# Antibody Fv designs against an ArsR/SmtB family transcription factor

The target was a metalloregulator ArsR/SmtB family transcription factor from a Patescibacteria bacterium.

Target sequence: MNRGRILELQCKALGNAKRLNILIHLKDGSMESVSEIAQIISLRIKPTSKHLQKLEAAYLLERRKRGLHVYYHLPLKRPAVLKAVLKTLN

Starting Fv, with heavy (HC) and light (LC) chains each numbered sequentially: VH: EVQLQQSGAELVKPGASVKLSCKASGYTSTYYRIHWVKQRPGRGLEWIGRIYTSNGYTKYNEKFKSKATLTVDKPSSTAYMQLSSLTSEDSAVYYCARNDLDEPGYFDYWGQGTTLTVSS VL: QAVVTQESALTTSPGETVTLTCRSSTGAEEFYGWGNWVQEKPDHLFTGLIGGTSNRIPGVPARFSGSLIGNKAALTITGAQTEDEAIYFCALEDGTTIVFGGGTKLTVL

Here is the predicted structure of the unmutated complex.
Amino acid sequence: MNRGRILELQCKALGNAKRLNILIHLKDGSMESVSEIAQIISLRIKPTSKHLQKLEAAYLLERRKRGLHVYYHLPLKRPAVLKAVLKTLN
Amino acid sequence: EVQLQQSGAELVKPGASVKLSCKASGYTSTYYRIHWVKQRPGRGLEWIGRIYTSNGYTKYNEKFKSKATLTVDKPSSTAYMQLSSLTSEDSAVYYCARNDLDEPGYFDYWGQGTTLTVSS
Amino acid sequence: QAVVTQESALTTSPGETVTLTCRSSTGAEEFYGWGNWVQEKPDHLFTGLIGGTSNRIPGVPARFSGSLIGNKAALTITGAQTEDEAIYFCALEDGTTIVFGGGTKLTVL
Repeated sequence: MNRGRILELQCKALGNAKRLNILIHLKDGSMESVSEIAQIISLRIKPTSKHLQKLEAAYLLERRKRGLHVYYHLPLKRPAVLKAVLKTLN
Repeated sequence: EVQLQQSGAELVKPGASVKLSCKASGYTSTYYRIHWVKQRPGRGLEWIGRIYTSNGYTKYNEKFKSKATLTVDKPSSTAYMQLSSLTSEDSAVYYCARNDLDEPGYFDYWGQGTTLTVSS
Repeated sequence: QAVVTQESALTTSPGETVTLTCRSSTGAEEFYGWGNWVQEKPDHLFTGLIGGTSNRIPGVPARFSGSLIGNKAALTITGAQTEDEAIYFCALEDGTTIVFGGGTKLTVL
């Protein structure tokens, strides 16, 4: 996938208030489950999972399994567009 | 420069409650977390929990869920930890700490600590 | 809950390079990007050094660096100084809580 396509996915994923809210709450490197993120953004689990899938597909979020549990966190190496968005929201 | 100023030492009796404070200055963003940490000699450091200053959402170490209550007052940039039903096991130094980076990190800046002594 | 293990004590000399290590008892090693290093000096003076395994906090001297070595988080002090004599804690998130190591007492002689 070329860089223009990746950036397009990232810009589309960033164009949502709930997804921006997810990202700002994870900026310190915390790992949170789907249910914890759902509480943070005041949504039910299924719509929250769809937001997380969109962020992951855009390389703005990563998942990690720990036993039977799945946690989400920001990428260890953050894309430039993500850094700029988090700085703007700060 | 980010500074965390904690409330002064407390001497309290068993069964009482106490409310410790942690005032942040030098950085006014509402998108950070305040962490609370307990230190006892020979017991190392224990993470109690954290609170998001933007909306008051909390996460607790399970061990402390029935002991500690975290709150925040956004206008004064002050986080609070209430400890209830105090026993001698609650005697410790309590710290607040916060992140400051856009990168991963939990404990970038620390308060000076508050000594709590629970004595009969 | 994970157990985070550190050396209990290390001794070095001014100008030497010393490395402190931090290991988790769980499978968290593949995500050492959540390693934090904190310095405690006398009178309960805590200072953050490293976040995100390798991110030096602003104002921390360049002689401090964080990394992964094998399956451990590492704090390296390149050219140790006498004021680096302190206790060093690492911390990791295990998915439900943040767990501290027992601390490493570094002596600089």

All structures and outcomes below came from computational prediction, and none was measured in a laboratory.

## 1. HC Y57F and LC G95V

Predicted binding was weaker with HC Y57F and LC G95V than in the starting Fv. HC Y57 had rested against target I40, while LC G95 had grazed target M31, R66 and Y71. The variant could not be placed reliably, leaving the cause unknown.

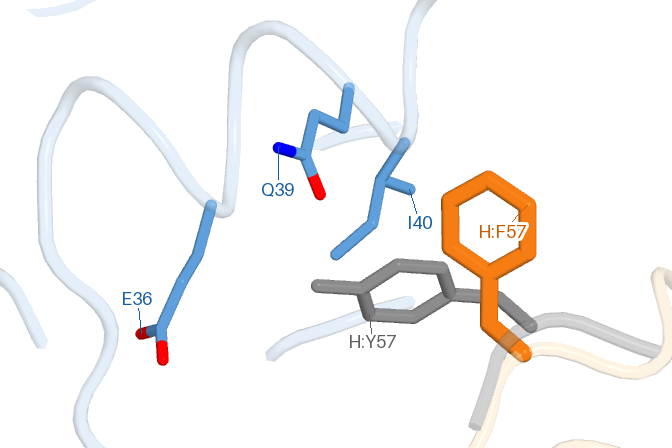
HC Y57F is shown with target E36, Q39 and I40, with the old side chain gray, the new one orange and target residues blue. Here and below, any dashes link polar atoms that lie close in one sampled model; the description keeps to bonds found in a majority of the models.

## 2. HC Y106L

HC Y106L left predicted binding essentially unchanged and was not kept. The tyrosine had covered target D28, G29 and S30 and hydrogen-bonded to the G29 backbone, whereas leucine made no lasting contact. A new hydrogen bond from HC D102 to target N90 may have compensated.

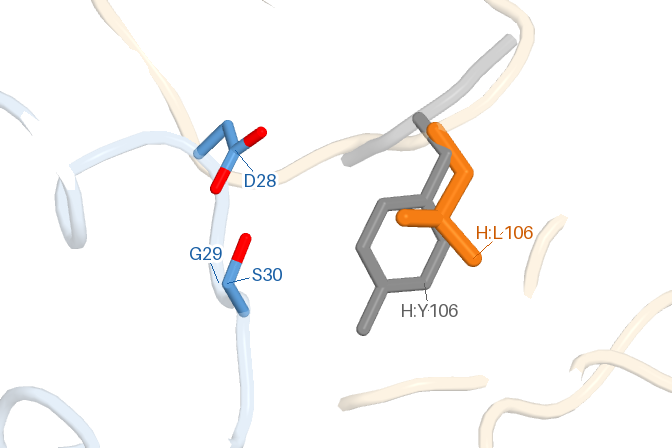
HC Y106L is shown with target D28, G29 and S30.

## 3. HC P104E

The replacement HC P104E caused a large predicted loss. Proline had packed against target R78, and the variant had no reliable binding orientation. Although glutamate could in principle pair with arginine, proline's shape or its restraint on CDR-H3 probably mattered more.

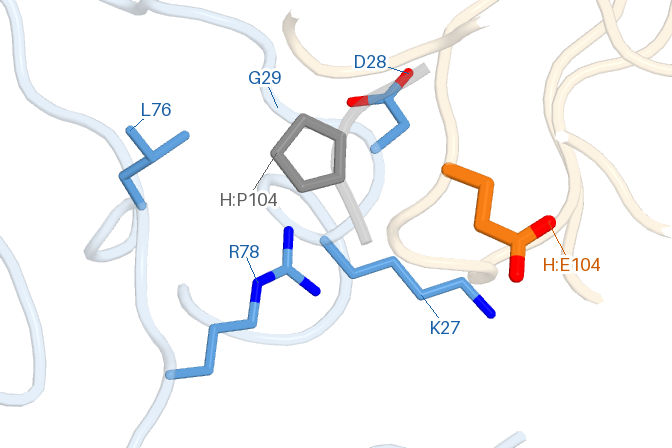
HC P104E is overlaid on the earlier design's pose, beside target K27, D28 and R78.

## 4. HC Y31N and HC Y106L

Together, HC Y31N and HC Y106L were expected to reduce affinity. HC N31 still met target I24 but lacked the backbone hydrogen bond to target K27, and HC L106 only brushed target D28. HC Y52 and S54 also lost hydrogen bonds to target H25, suggesting that the disturbance spread beyond the replaced residues.

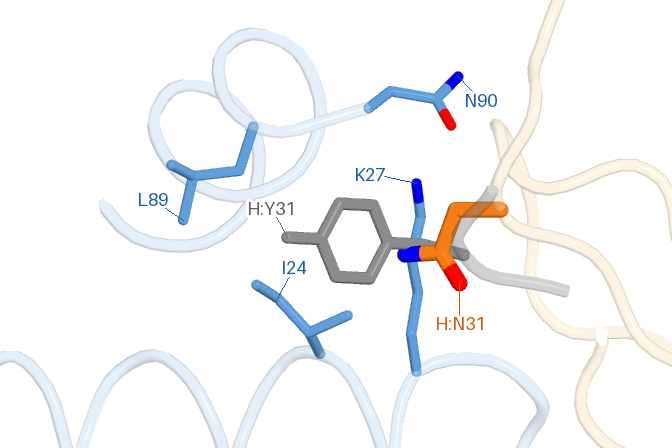
HC Y31N is shown with target I24, K27, L89 and N90.

## 5. HC Y57V and HC L101D

HC Y57V with HC L101D gave a predicted gain and became the working design. Valine packed against target Q39 as well as I40, and aspartate came just within reach of target K27, where leucine had lacked a steady partner. Elsewhere, HC Y52 gained a hydrogen bond to target S30, and HC K59 to the target M31 backbone. Either a compact side chain against the helix or an acid near lysine could have helped.

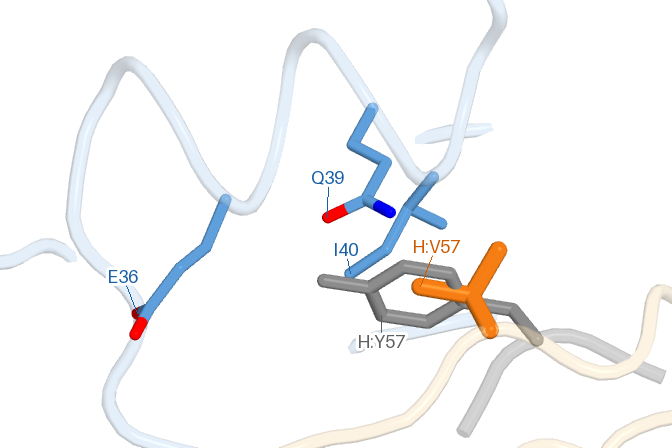
HC Y57V is shown with target E36, Q39 and I40.

## 6. LC W34Y and LC G95V

With LC W34Y and LC G95V, predicted binding was weaker. LC W34 had no stable contact in the working design, whereas tyrosine met target G29, M31 and H73, and valine reached target R66, H69 and Y71. However, the hydrogen bonds just gained by HC Y52 and K59 disappeared, so light-chain packing may have come at the heavy chain's expense.

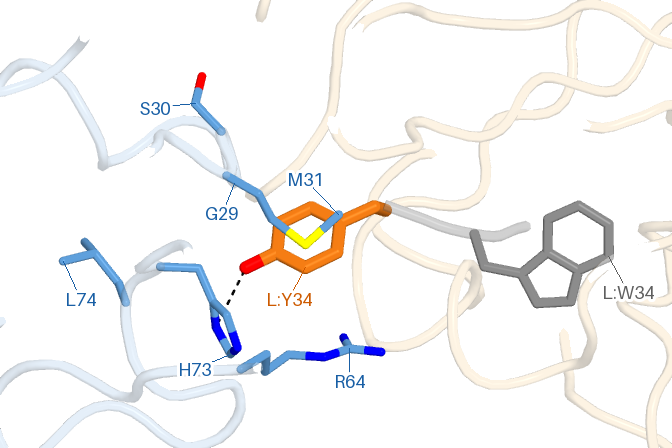
LC W34Y is shown near target G29, M31 and H73, with the old binder overlaid on the new pose.

## 7. HC Y31S and HC P104R

Combining HC Y31S and HC P104R was expected to reduce affinity greatly. HC Y31 had lain against target I24 and H25, while HC P104 had skimmed target D28 and R78. No dependable complex emerged. Removal of the aromatic ring, loss of proline's rigidity and repulsion from target R78 were all plausible causes.

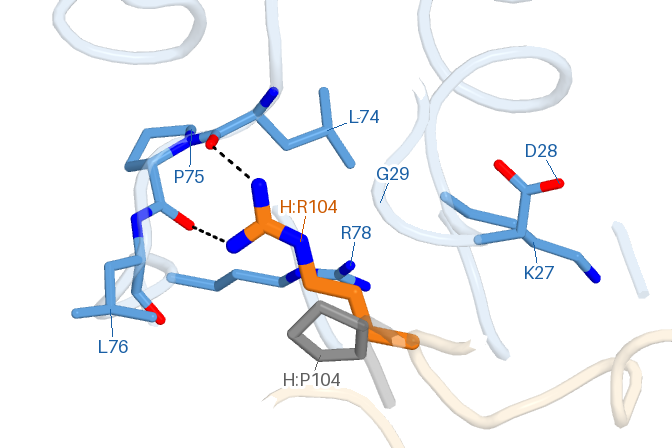
HC P104R is shown with target K27, D28, L76 and R78.

## 8. HC Y52M and HC D100H

Predicted binding was stronger with HC Y52M and HC D100H, and both entered the working design. Methionine kept the packing against target H25 and I40 without tyrosine's hydrogen bonds. Histidine lightly touched target K27, where aspartate had made no steady contact. HC R33 and LC W34 regained hydrogen bonds to the backbones of target H25 and G29, respectively. Flexible methionine may have let the interface settle, although its effect was not isolated.

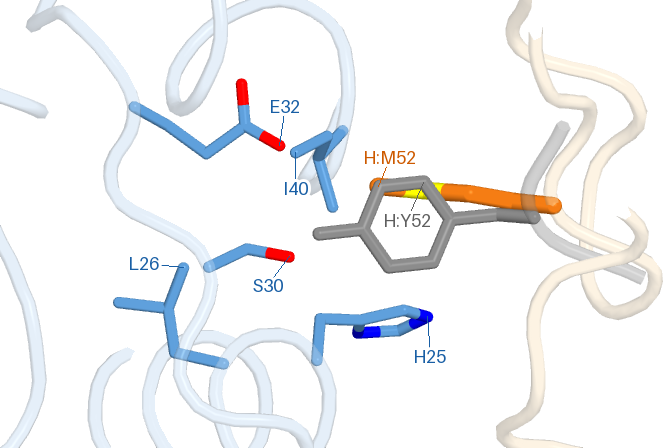
HC Y52M is shown with target H25, S30, E32 and I40.

## 9. HC G105Q and LC Y32F

The design carrying HC G105Q and LC Y32F showed a large predicted loss. Glutamine preserved the main-chain hydrogen bond to target D28, but neighbouring HC Y106 lost its packing there. LC Y32 had rested on target R64 and L76, whereas phenylalanine only grazed R64. Crowding in CDR-H3 or reduced light-chain contact could have been responsible.

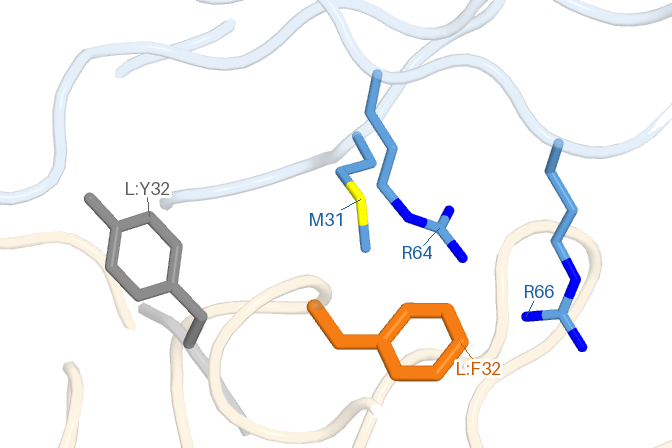
LC Y32F is shown near target M31, R64 and R66, with the old binder overlaid on the new pose.

## 10. HC Y31F and HC N55W

HC Y31F and HC N55W made predicted binding much weaker. Phenylalanine retained target I24 but lost contact with H25 and the backbone hydrogen bond to K27. Tryptophan exchanged asparagine's hydrogen bond to the target I40 backbone for glancing contacts, and HC S54 no longer bonded to target H25. The added bulk apparently could not replace these polar interactions.

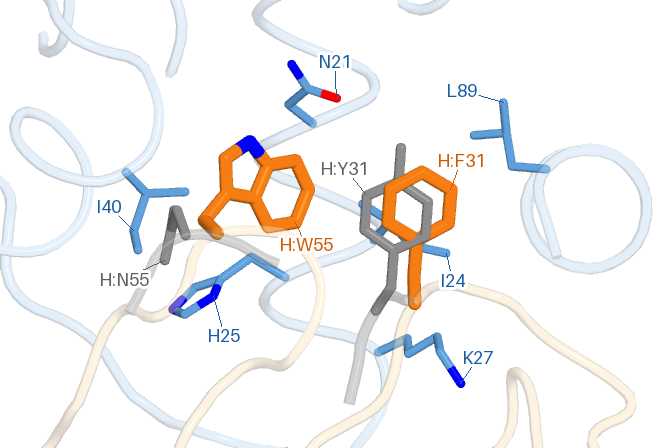
HC Y31F and HC N55W are shown with target N21, I24, H25, K27 and I40.

## 11. HC Y106F

On its own, HC Y106F was expected to enhance affinity, and it joined the working design. The ring still covered target D28, G29 and S30, although the hydrogen bond to the G29 backbone was gone. LC E93 gained packing against target S30 and a backbone hydrogen bond to target R66. Since leucine had been neutral in the starting Fv, the hydroxyl appeared dispensable and the ring useful rather than essential.

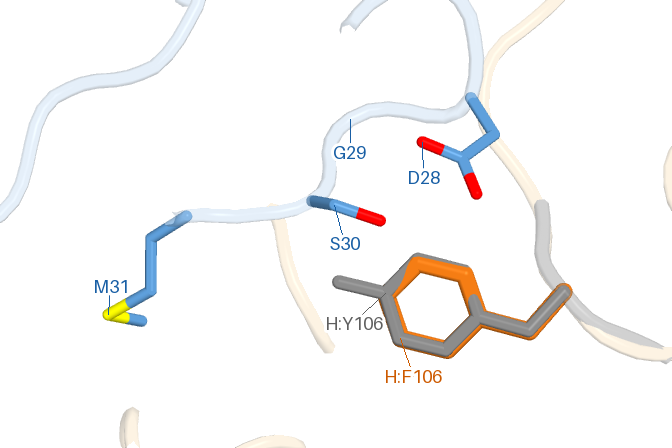
HC Y106F is shown with target D28, G29, S30 and M31.

## 12. HC P104Y and LC E29Q

Pairing HC P104Y with LC E29Q produced a large predicted loss. Tyrosine kept proline's packing against target R78 and added hydrogen bonds to R78 and the P75 backbone, while neither residue at LC 29 made steady contact. Yet hydrogen bonds from HC Y31 to target K27 and from HC D102 to target N90 vanished, perhaps because CDR-H3 shifted without its proline.

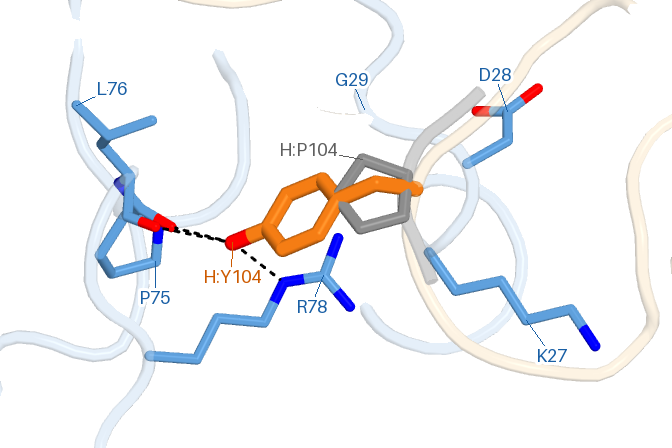
HC P104Y is shown with target G29, P75 and R78.

## 13. HC S54Y and LC G95V

After HC S54Y and LC G95V, predicted binding was far weaker. Tyrosine leaned on target H25 in place of serine's hydrogen bond, and valine pressed against target R66 and Y71, which glycine had only skimmed. Backbone hydrogen bonds from HC D101 to target N90 and LC E93 to target R66 were lost, suggesting that the extra bulk displaced the Fv.

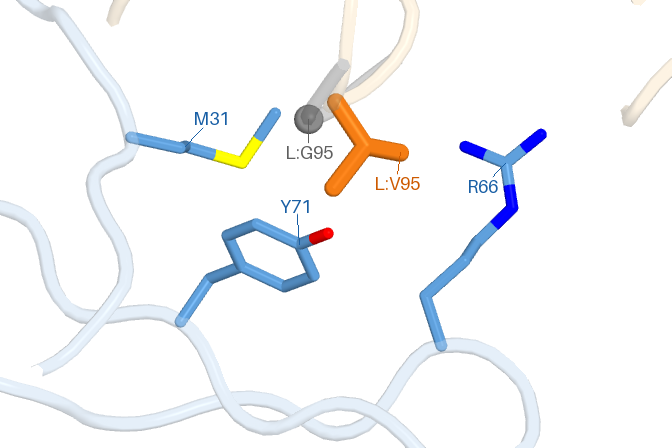
LC G95V is shown with target M31, R66 and Y71.

## 14. LC E93L and LC G95V

LC E93L together with LC G95V led to a predicted loss. Leucine removed a negative charge near target E32 and still touched target M31, but gave up packing against S30 and hydrogen bonds to M31 and R66. Valine again met target R66 and Y71, while HC M52 and N55 lost hold of target I40. These losses probably outweighed any relief of repulsion.

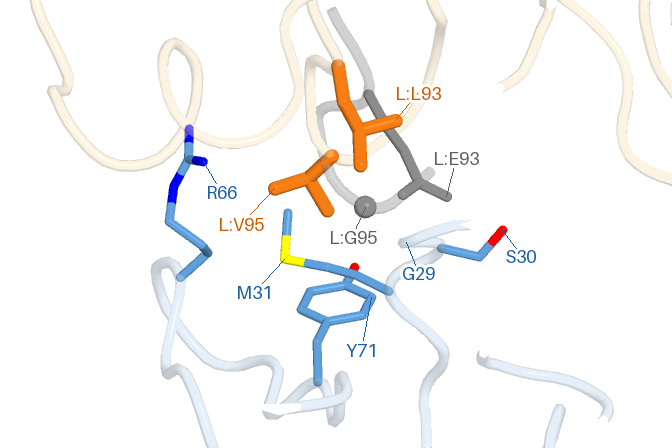
LC E93L and LC G95V are shown with target S30, M31, R66 and Y71.

## 15. HC V57F and LC E30T

The replacements HC V57F and LC E30T were expected to reduce affinity. Phenylalanine met target Q39 and I40 as valine had, but HC M52 and N55 lost their contacts with I40, possibly through crowding. Threonine scarcely reached target R66, against which the longer glutamate had packed, so either replacement could have contributed.

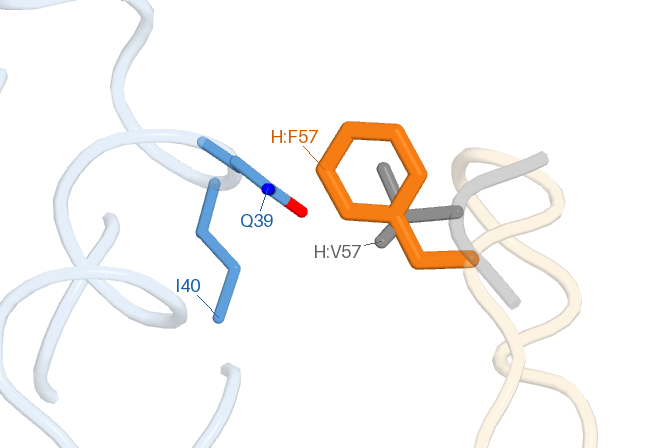
HC V57F is shown with target Q39 and I40.

## 16. HC M52Y and HC V57Y

Restoring the starting tyrosines through HC M52Y and HC V57Y brought a large predicted loss. Both kept their predecessors' packing, and HC Y52 added contact with target H25, while HC D101 lost its backbone hydrogen bond to target N90. These contacts did not explain the size of the effect. Because HC H100 and D101 remained, the result suggested that at least one of HC M52 and V57 mattered in itself.

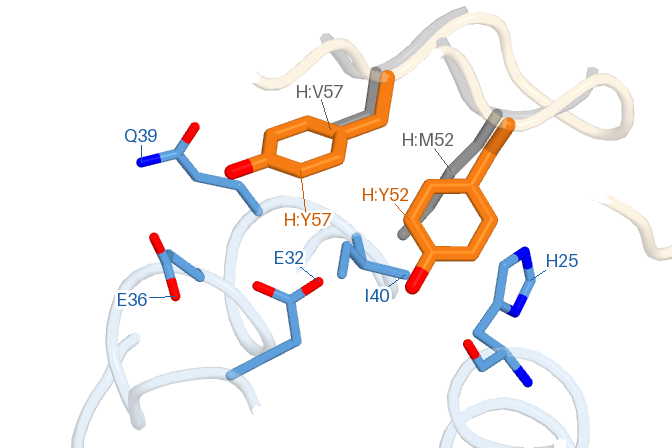
HC M52Y and HC V57Y are shown with target H25, Q39 and I40.

## The final design and the target's preferences

Design 11 was the best overall, carrying HC Y52M, Y57V, D100H, L101D and Y106F with an unchanged LC. Its interface was modelled with confidence, and its predicted binding was far stronger than that of the starting Fv.

Final sequence: VH: EVQLQQSGAELVKPGASVKLSCKASGYTSTYYRIHWVKQRPGRGLEWIGRIMTSNGVTKYNEKFKSKATLTVDKPSSTAYMQLSSLTSEDSAVYYCARNHDDEPGFFDYWGQGTTLTVSS VL: QAVVTQESALTTSPGETVTLTCRSSTGAEEFYGWGNWVQEKPDHLFTGLIGGTSNRIPGVPARFSGSLIGNKAALTITGAQTEDEAIYFCALEDGTTIVFGGGTKLTVL

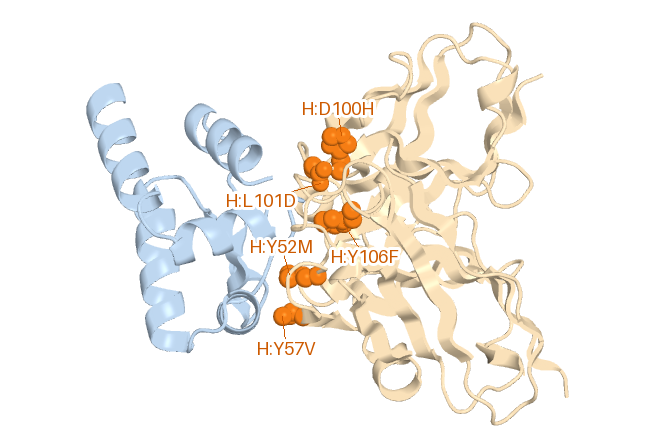
The final complex is shown with the target pale blue, the binder pale orange and the side chains that differ from the start as orange spheres.

The predictions favored close coverage of the target loop from K27 to E32. Phenylalanine at HC 106 lay across it, HC G105 and LC W34 hydrogen-bonded to its backbone, and LC E93 linked target M31 and R66. Basic HC R33, R50 and K59, which were never varied, paired with the acidic patch of target D28, E32 and E36, while acidic HC D101 paired with target K27.

Against the target helices, the favored combination was flexible methionine at HC 52 and compact valine at HC 57 around target I40. Small polar residues at HC 54 and 55 supplied hydrogen bonds, and tyrosine at HC 31 covered target I24 and H25.

The clearest change to avoid was replacing HC P104 beside target R78, since every design that did so showed a large predicted loss. The predictions also disfavored replacing HC Y31 or adding bulk at HC 54, 55, 57 and 105 or LC 95, although those changes were tested only in pairs. Overall, they favored side chains that preserved the surrounding interface over larger ones that merely added contacts of their own.